Biochemist: How does a small helical protein hold on to a site where aromatic rings sit among charged side chains and glycine-rich loops? It has to cover greasy surface without leaving polar groups stranded. Our target is a flavodoxin-like domain-containing protein from Methanomassiliicoccales.

The target sequence is: MSDILVAYYSRAGENYFGGSKRYIKVGNTKRAAESIAASVGADIFEIRQKVPYSDVYDECIAQAKDDLRKKARPEIEGFPEKTGYRTMVLAYPNYWGTVPMAVLTFLEGFSTDGMRILPLCTNEGSGMGRSESDIKAACPDAEIGEGLEVPGSSVGTAGAEKRISDWLKAAGL

The starting 64-residue minibinder is: SLLDRVFEAGMEGKRDQAEFAREESKRNPKVRRLLEEALRELESASEAEKRRIIEELAGRVTVN

Modelled complex:
């Protein structure tokens, strides 16, 4: 029974991995989220779009950009049954300089009042972008803790695991 | 701009990614650094390498 939730958005399929397009069976953000949940004993929840973006990279990014441009809130499959978490680790890739829009669907529909949210953004060097401010706008009554960016291609390496572990410890987890 | 010419020459059909990269680099130092690094690599790249460098840059800046 945990007061920590790891919520994540992740995409398998055709993706950039280490600088080239590759088909990946398990999204990098999912791998990071699962590792974190195991290490701190958290509950875990996947934010799943009811209608997923295309497995084809160029189609996916066009769909994501259209959603961002329209300020869409793609419908998601559901929410965690449990509530009352004190801390959420929120893991997501960088989509057009921010969170995927389905993450905003989740944050706007899930009670985060009084929570501390710790953002973890997977990206290949573009950083967090505007994701932290967009999370704060969606969760005005949550504390947004210090975020971490991790190259998706580095997930599972000793270096990335140390950076993530240090970040969790600094946040008191 | 120089960035526009690079994207148009090497990345047909990537207009949205080029526009995003240009605007994002004005406010995101990490994106600016990625653009600058790619431009430096392009100075000595073969034609085959140019397309790869531009495609990699587009992905690293927009969705990954």
């Amino acid at each position: 029974m945990s007061d920590i939730l790891v919520a994540y958005y992740s995409r398998a399929g055709e993706n950039y991995f280490g600088g080239s397009k590759r088909y990946i069976k398990v999204g990098n953000t999912k791998r990071a989220a699962e590792s974190i949940a195991a290490s701190v004993g958290a509950d875990i929840f996947e934010i799943r779009q009811k209608v997923p973006y295309s497995d084809v990279y160029d189609e996916c990014i066009a769909q994501a950009k259209d959603d961002l441009r329209k300020k869409a809130r793609p419908e998601i499959e559901g929410f965690p049954e449990k509530t009352g978490y004190r801390t959420m680790v929120l893991a997501y890739p960088n989509y057009w300089g921010t969170v995927p829009m389905a993450v905003l669907t989740f944050l706007e529909g899930f009670s985060t009042d009084g929570m501390r949210i710790l953002p973890l953004c997977t990206n290949e060097g573009s950083g967090m972008g505007r994701s932290e401010s967009d999370i704060k706008a969606a969760c005005p009554d949550a504390e947004i803790g210090e975020g971490l960016e991790v190259p998706g291609s580095s997930v599972g390496t000793a270096g990335a695991e140390k950076r993530i572990s240090d970040w969790l410890k600094a946040a008191g987890l | 701009s120089l960035l526009d010419r690079v994207f148009e020459a090497g990345m047909e059909g990537k207009r949205d990614q080029a526009e995003f990269a240009r605007e994002e680099s004005k406010r995101n130092p990490k994106v600016r650094r990625l653009l600058e690094e790619a431009l430096r690599e392009l100075e000595s790249a073969s034609e085959a390498e140019k397309r790869r460098i531009i495609e990699e840059l587009a992905g690293r800046v927009t969705v990954n």

Structural biologist: All the structures and outcomes here are computed, and none has been confirmed by experiment. Each round mutates the binder and compares the result with the working design, the best one so far.

Biochemist: What comes of glutamate 55 to tryptophan with glutamate 56 to tyrosine?

Structural biologist: Predicted affinity decreases sharply. In the binder's fourth helix, the Glu55 backbone hydrogen-bonds to the target's Tyr16, and Glu56 rests against its Gly19. The variant has no reliable placement, so crowding by the two large rings is only a guess.

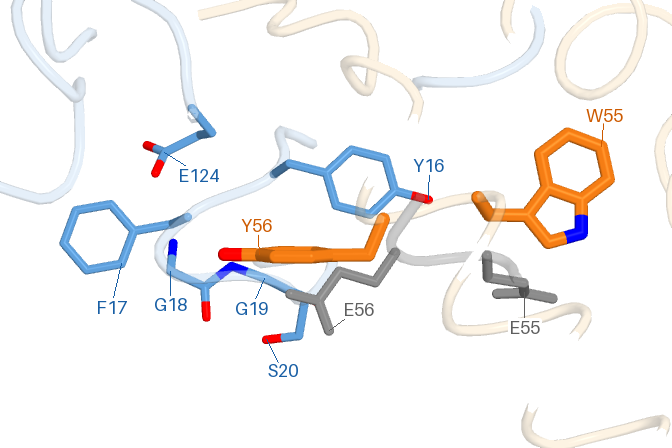
Glutamate 55 to tryptophan and glutamate 56 to tyrosine, overlaid on the earlier pose near target Tyr16 and Gly19, with old side chains gray, new ones orange and target residues blue. These views use one predicted model apiece and draw its polar contacts as dashes; the text follows the consensus of the predictions, so the two can differ.

Biochemist: And phenylalanine 20 to isoleucine with glutamate 56 to serine?

Structural biologist: That ranks far worse, with no dependable pose. Phe20, in the binder's second helix, lies against the target's Trp96. Isoleucine lacks its broad aromatic face, but the serine could also be responsible.

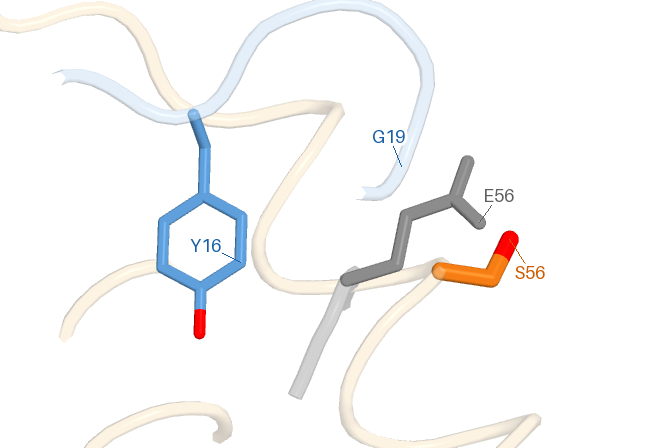
Glutamate 56 to serine beside target Tyr16 and Gly19.

Biochemist: What about glutamate 56 to aspartate and glycine 59 to tyrosine?

Structural biologist: The modelled interaction gets stronger, and this becomes the working design. Gly59 only grazes the target, whereas Tyr59 meets its Tyr16, Lys21, Tyr57, Asp58 and Ile61, hydrogen-bonding to Lys21 and Asp58. The shorter Asp56 trades target Gly19 for packing and a hydrogen bond with Tyr16, while the binder's Glu55 loses its bond there. A ring with a polar tip plausibly suits this mixed surface, though the mutations share the credit.

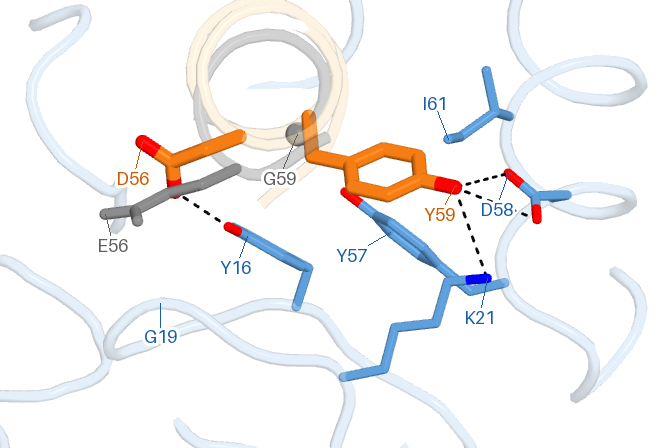
Glycine 59 to tyrosine and glutamate 56 to aspartate among target Tyr16, Lys21, Tyr57, Asp58 and Ile61.

Biochemist: How do lysine 30 to tryptophan and arginine 60 to leucine fare?

Structural biologist: They are predicted to destabilize the complex greatly. Trp30, in the binder's third helix, still touches the target's Ser126 and Glu149 but cannot make lysine's salt bridge to Glu149. Leu60 keeps contact with target Glu124 and reaches Tyr16, yet loses arginine's hydrogen bond to the Glu124 backbone. Salt bridges to target Asp58 and Arg130 also disappear. Greasy contact seems a poor substitute for these polar links.

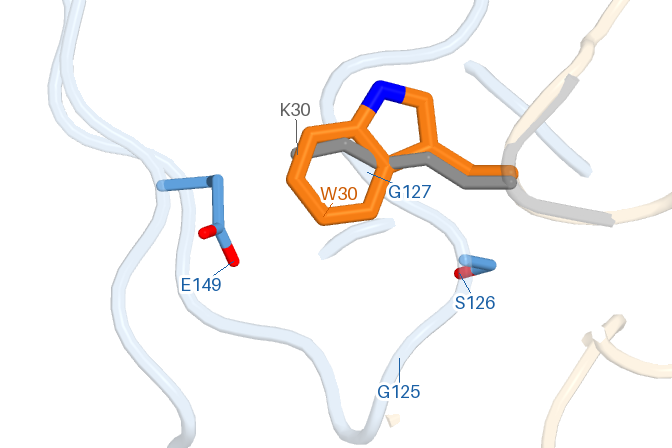
Lysine 30 to tryptophan near target Ser126, Gly127 and Glu149.

Biochemist: Suppose lysine 30 to serine accompanies arginine 60 to leucine.

Structural biologist: Again the variant ranks far worse, now without a trustworthy pose. Both versions remove positive charges facing the target's Glu149 and Glu124, which may matter more than size at position 30.

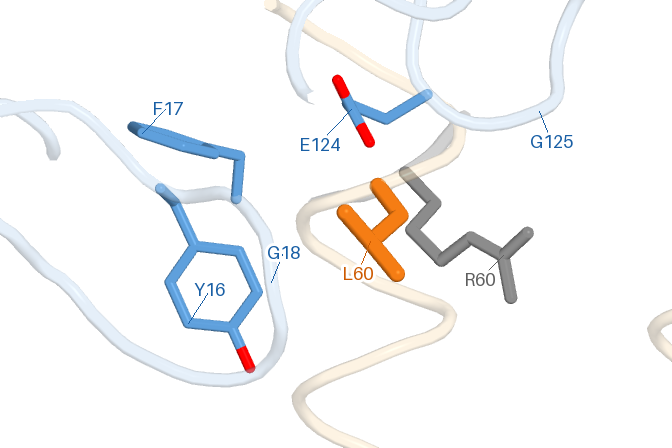
Arginine 60 to leucine near target Tyr16, Glu124 and Gly125.

Biochemist: What follows from glutamine 17 to alanine and valine 63 to proline?

Structural biologist: Predicted affinity decreases. Gln17 lies against the target's Ile61 and Trp96, while alanine just brushes Trp96. Pro63, in the binder's tail, retains a backbone bond to target Tyr57, but its neighbors Thr62 and Asn64 lose theirs to target Trp96 and Asn94. Proline's rigid ring may distort this backbone pairing.

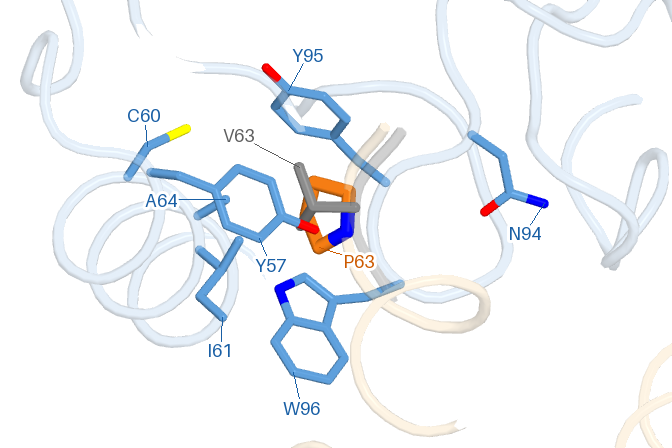
Valine 63 to proline among target Tyr57, Ile61, Tyr95 and Trp96.

Biochemist: And asparagine 28 to aspartate with arginine 60 to serine?

Structural biologist: The pair is computed to be unfavorable. Asn28, in a binder loop, hydrogen-bonds to the target's Ser126 backbone, and aspartate, lacking the amide donor, loses that bond. Ser60 bonds to Ser126 through its backbone but no longer reaches target Glu124. Either loss could count.

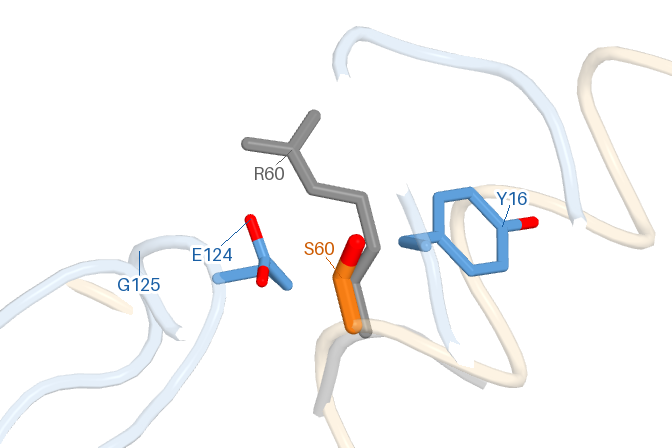
Arginine 60 to serine near target Tyr16, Glu124 and Gly125.

Biochemist: What happens with glutamine 17 to alanine and tyrosine 59 to glycine?

Structural biologist: The modelled interaction gets much weaker, and no pose is convincing. Glycine removes the ring spanning the target's Tyr16, Tyr57 and Ile61, while alanine shortens another side chain touching Ile61. The same alanine costs less alongside Pro63, hinting that the ring matters.

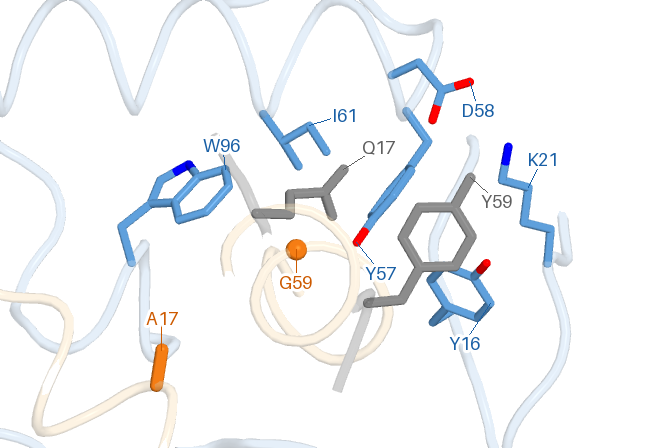
Tyrosine 59 to glycine and glutamine 17 to alanine near target Tyr16, Tyr57, Ile61 and Trp96.

Biochemist: How about aspartate 16 to asparagine and glutamate 24 to aspartate?

Structural biologist: This ranks worse. Both are in the second helix, where binder position 16 only skims the target's Lys65 and Trp96 either way. Glu24, however, forms a salt bridge with target Arg130, and Asp24 makes no lasting contact. The acid probably needs its extra methylene to reach.

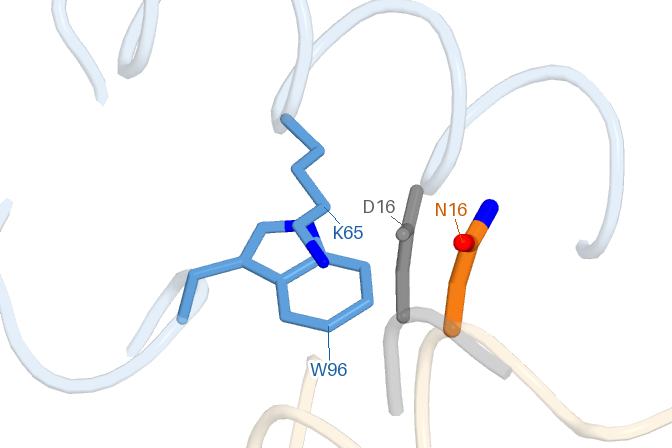
Aspartate 16 to asparagine near target Lys65 and Trp96.

Biochemist: What do leucine 34 to tyrosine and arginine 60 to histidine do?

Structural biologist: They are predicted to destabilize the complex. Leu34, in the third helix, covers the target's Gly125 and Ser126, but tyrosine keeps only Gly125. His60 preserves the hydrogen bond to the target's Glu124 backbone without arginine's packing, and the binder's Val31 slips off Ser126. The fit along this loop appears looser.

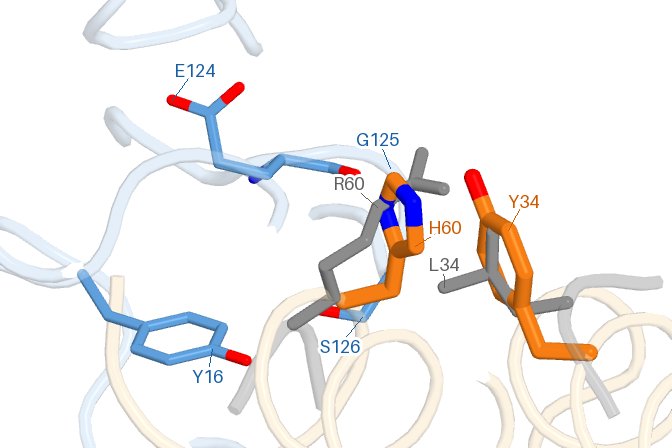
Arginine 60 to histidine and leucine 34 to tyrosine near target Glu124, Gly125 and Ser126.

Biochemist: And tyrosine 59 to phenylalanine with arginine 60 to lysine?

Structural biologist: Predicted affinity is essentially unchanged, so the working design stays. Phe59 gives up the hydrogen bonds to the target's Lys21 and Asp58, but stays against Tyr16 and Tyr57 and adds Asn15, Phe17 and Glu124. Lys60 loses the target's Glu124 and makes a backbone bond to Ser126. Keeping a ring and a positive charge may be enough, or the changes may offset each other.

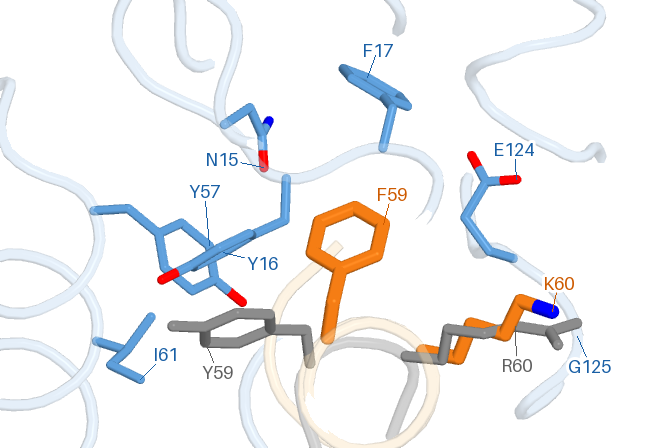
Tyrosine 59 to phenylalanine and arginine 60 to lysine near target Tyr16, Phe17, Tyr57 and Glu124.

Biochemist: What about arginine 60 to methionine and threonine 62 to lysine?

Structural biologist: The result is computed to be strongly unfavorable, with no settled pose. Methionine cannot reproduce arginine's hydrogen bond to target Glu124. Thr62 nestles against the target's Trp96, backbone bonded to backbone, where a long, charged lysine may fit poorly.

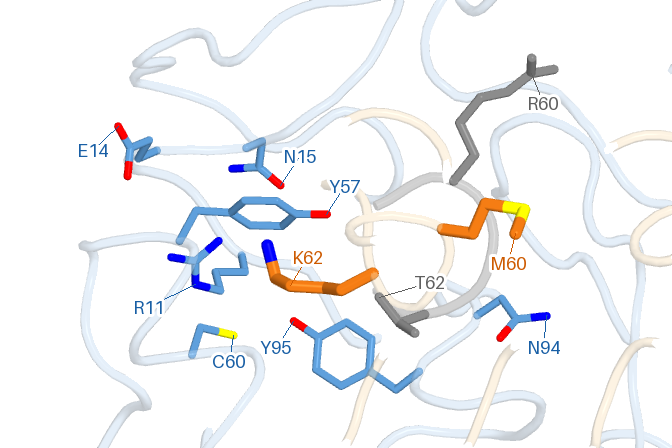
Threonine 62 to lysine and arginine 60 to methionine, overlaid on the earlier pose near target Tyr57, Asn94 and Tyr95.

Biochemist: Take aspartate 56 to asparagine with arginine 60 to leucine.

Structural biologist: The modelled interaction gets weaker. Asn56 keeps aspartate's contacts with the target's Tyr16, while Leu60 touches target Glu124 without hydrogen-bonding, which points toward the leucine. The decline is smaller than when Leu60 comes with a Lys30 replacement, suggesting that the binder's lysine contributes too.

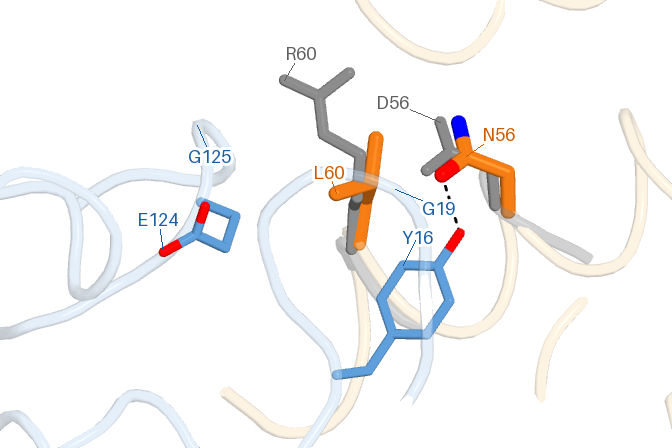
Arginine 60 to leucine and aspartate 56 to asparagine near target Tyr16 and Glu124.

Biochemist: What does arginine 5 to tyrosine do?

Structural biologist: Predicted affinity increases, and the mutation joins the working design. Neither residue, in the binder's first helix, makes sustained contact with the target. A salt bridge appears between binder Asp16 and target Lys65, but direct contacts do not explain the gain.

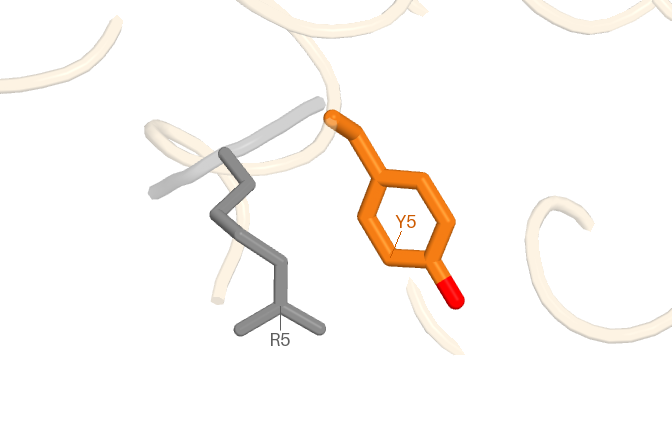
Arginine 5 to tyrosine, with the old binder overlaid on the new pose and no target residue close enough to draw.

Biochemist: And glutamine 17 to proline with arginine 27 to tyrosine?

Structural biologist: This ranks better, and both second-helix mutations are carried forward. Pro17 keeps the target's Trp96 but lets go of Ile61. Arg27 sits near the target's Arg130, so a neutral tyrosine may relieve repulsion despite making no stable contact itself. The binder's Tyr59 also gains a backbone bond to target Tyr57. Neither mutation can be credited alone.

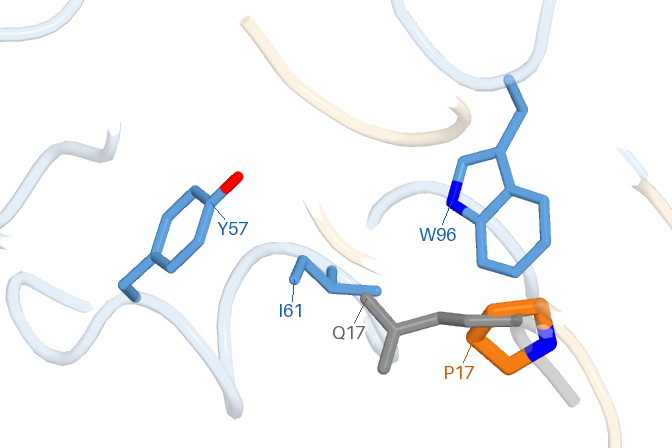
Glutamine 17 to proline near target Tyr57, Ile61 and Trp96.

Biochemist: How do valine 61 to isoleucine and valine 63 to tyrosine turn out?

Structural biologist: Predicted affinity decreases steeply, leaving no credible pose. The binder's Val61 hardly meets the target, but Val63 tucks among the target's Tyr57, Ile61 and Tyr95. A tyrosine may be too large for that space.

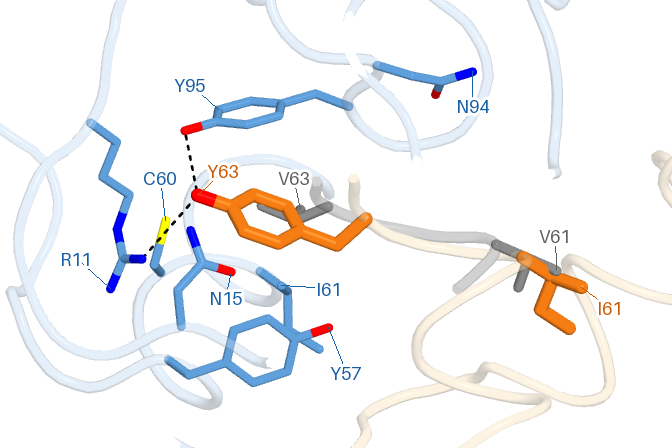
Valine 63 to tyrosine and valine 61 to isoleucine near target Tyr57, Ile61 and Tyr95.

Biochemist: What of lysine 30 to histidine and asparagine 64 to arginine?

Structural biologist: They are predicted to destabilize the complex severely, and the pose is uncertain. Histidine is shorter and mostly neutral, a poor partner for the target's Glu149. The binder's terminal Asn64 fits against target Asn123 and hydrogen-bonds to the Asn94 and Glu124 backbones, an arrangement arginine might disrupt.

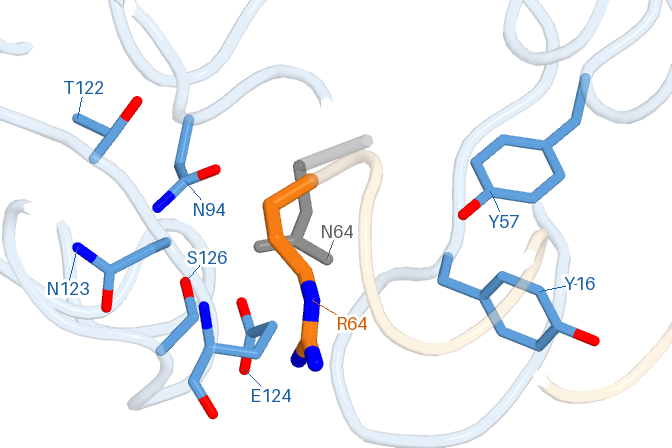
Asparagine 64 to arginine near target Asn94, Asn123 and Glu124.

Biochemist: And aspartate 56 to glutamate with tyrosine 59 to asparagine?

Structural biologist: The variant ranks far worse and cannot be placed reliably. Glutamate lengthens the side chain that bonds to the target's Tyr16, and asparagine probably cannot cover the surface from target Tyr16 to Ile61 as the ring does.

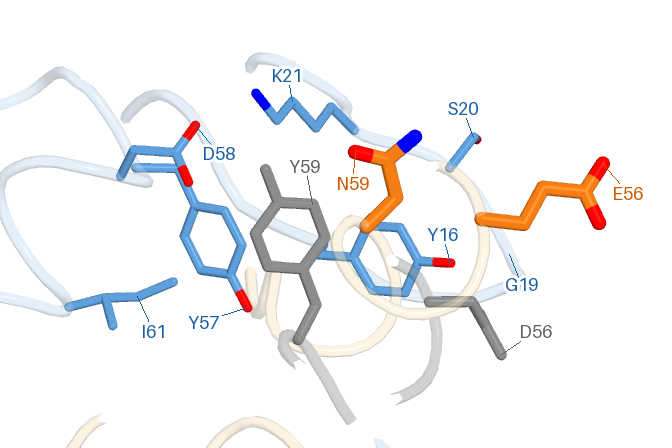
Tyrosine 59 to asparagine and aspartate 56 to glutamate, overlaid on the earlier pose near target Tyr16, Lys21, Tyr57 and Asp58.

Biochemist: What about arginine 60 to tyrosine and asparagine 64 to threonine?

Structural biologist: The modelled interaction gets far weaker, with no clear pose. Both original side chains hydrogen-bond to the target's Glu124 backbone, and a rigid ring and a short, branched alcohol may be unable to follow suit.

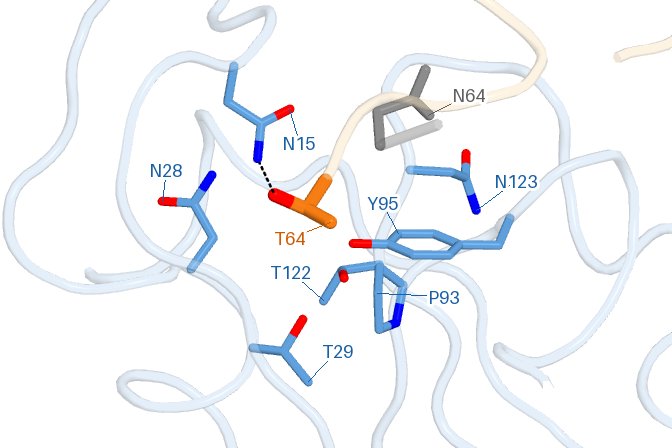
Asparagine 64 to threonine near target Pro93, Tyr95, Thr122 and Asn123.

Biochemist: Which design is best overall?

Structural biologist: The one carrying Tyr5, Pro17, Tyr27, Asp56 and Tyr59. It ranks far better than the start, and its predicted interface is confident.

Its sequence is: SLLDYVFEAGMEGKRDPAEFAREESKYNPKVRRLLEEALRELESASEAEKRRIIEDLAYRVTVN

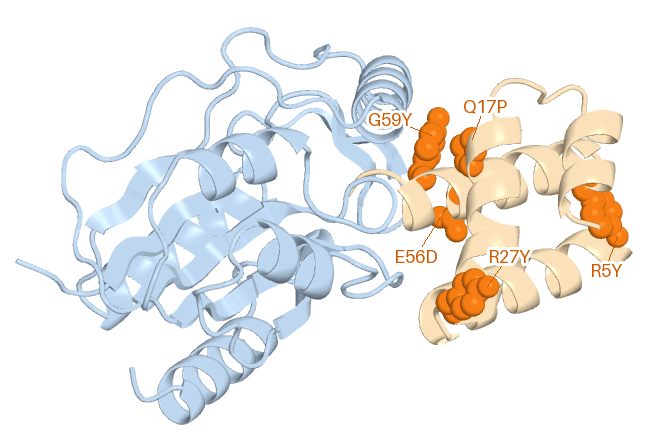
The final complex, with the target pale blue, the binder pale orange and side chains that differ from the start as orange spheres.

Biochemist: So what does this target want from a binder?

Structural biologist: The predictions favor an aromatic ring at binder position 59, against the target's Tyr16 and Tyr57, with a short polar partner such as Asp56 nearby. They favor a long, positive side chain at 60 and a compact Thr62, Val63 and Asn64 tail whose backbone bonds to the target's Trp96, Tyr57 and Asn94. The binder's Pro17 and Phe20 cover Trp96, while its Asn28, Val31 and Leu34 line the loop around target Ser126. Complementary charges complete the fit: binder Lys30 with target Glu149, binder Glu24 with Arg130, and binder Lys14 with Asp58.

Most mutations come in pairs, so individual preferences remain inferences. Still, the predictions argue against losing the ring at 59, removing the charges at 30 or 60, shortening the acid at 24, enlarging or stiffening the tail, and placing a positive charge beside the target's Arg130.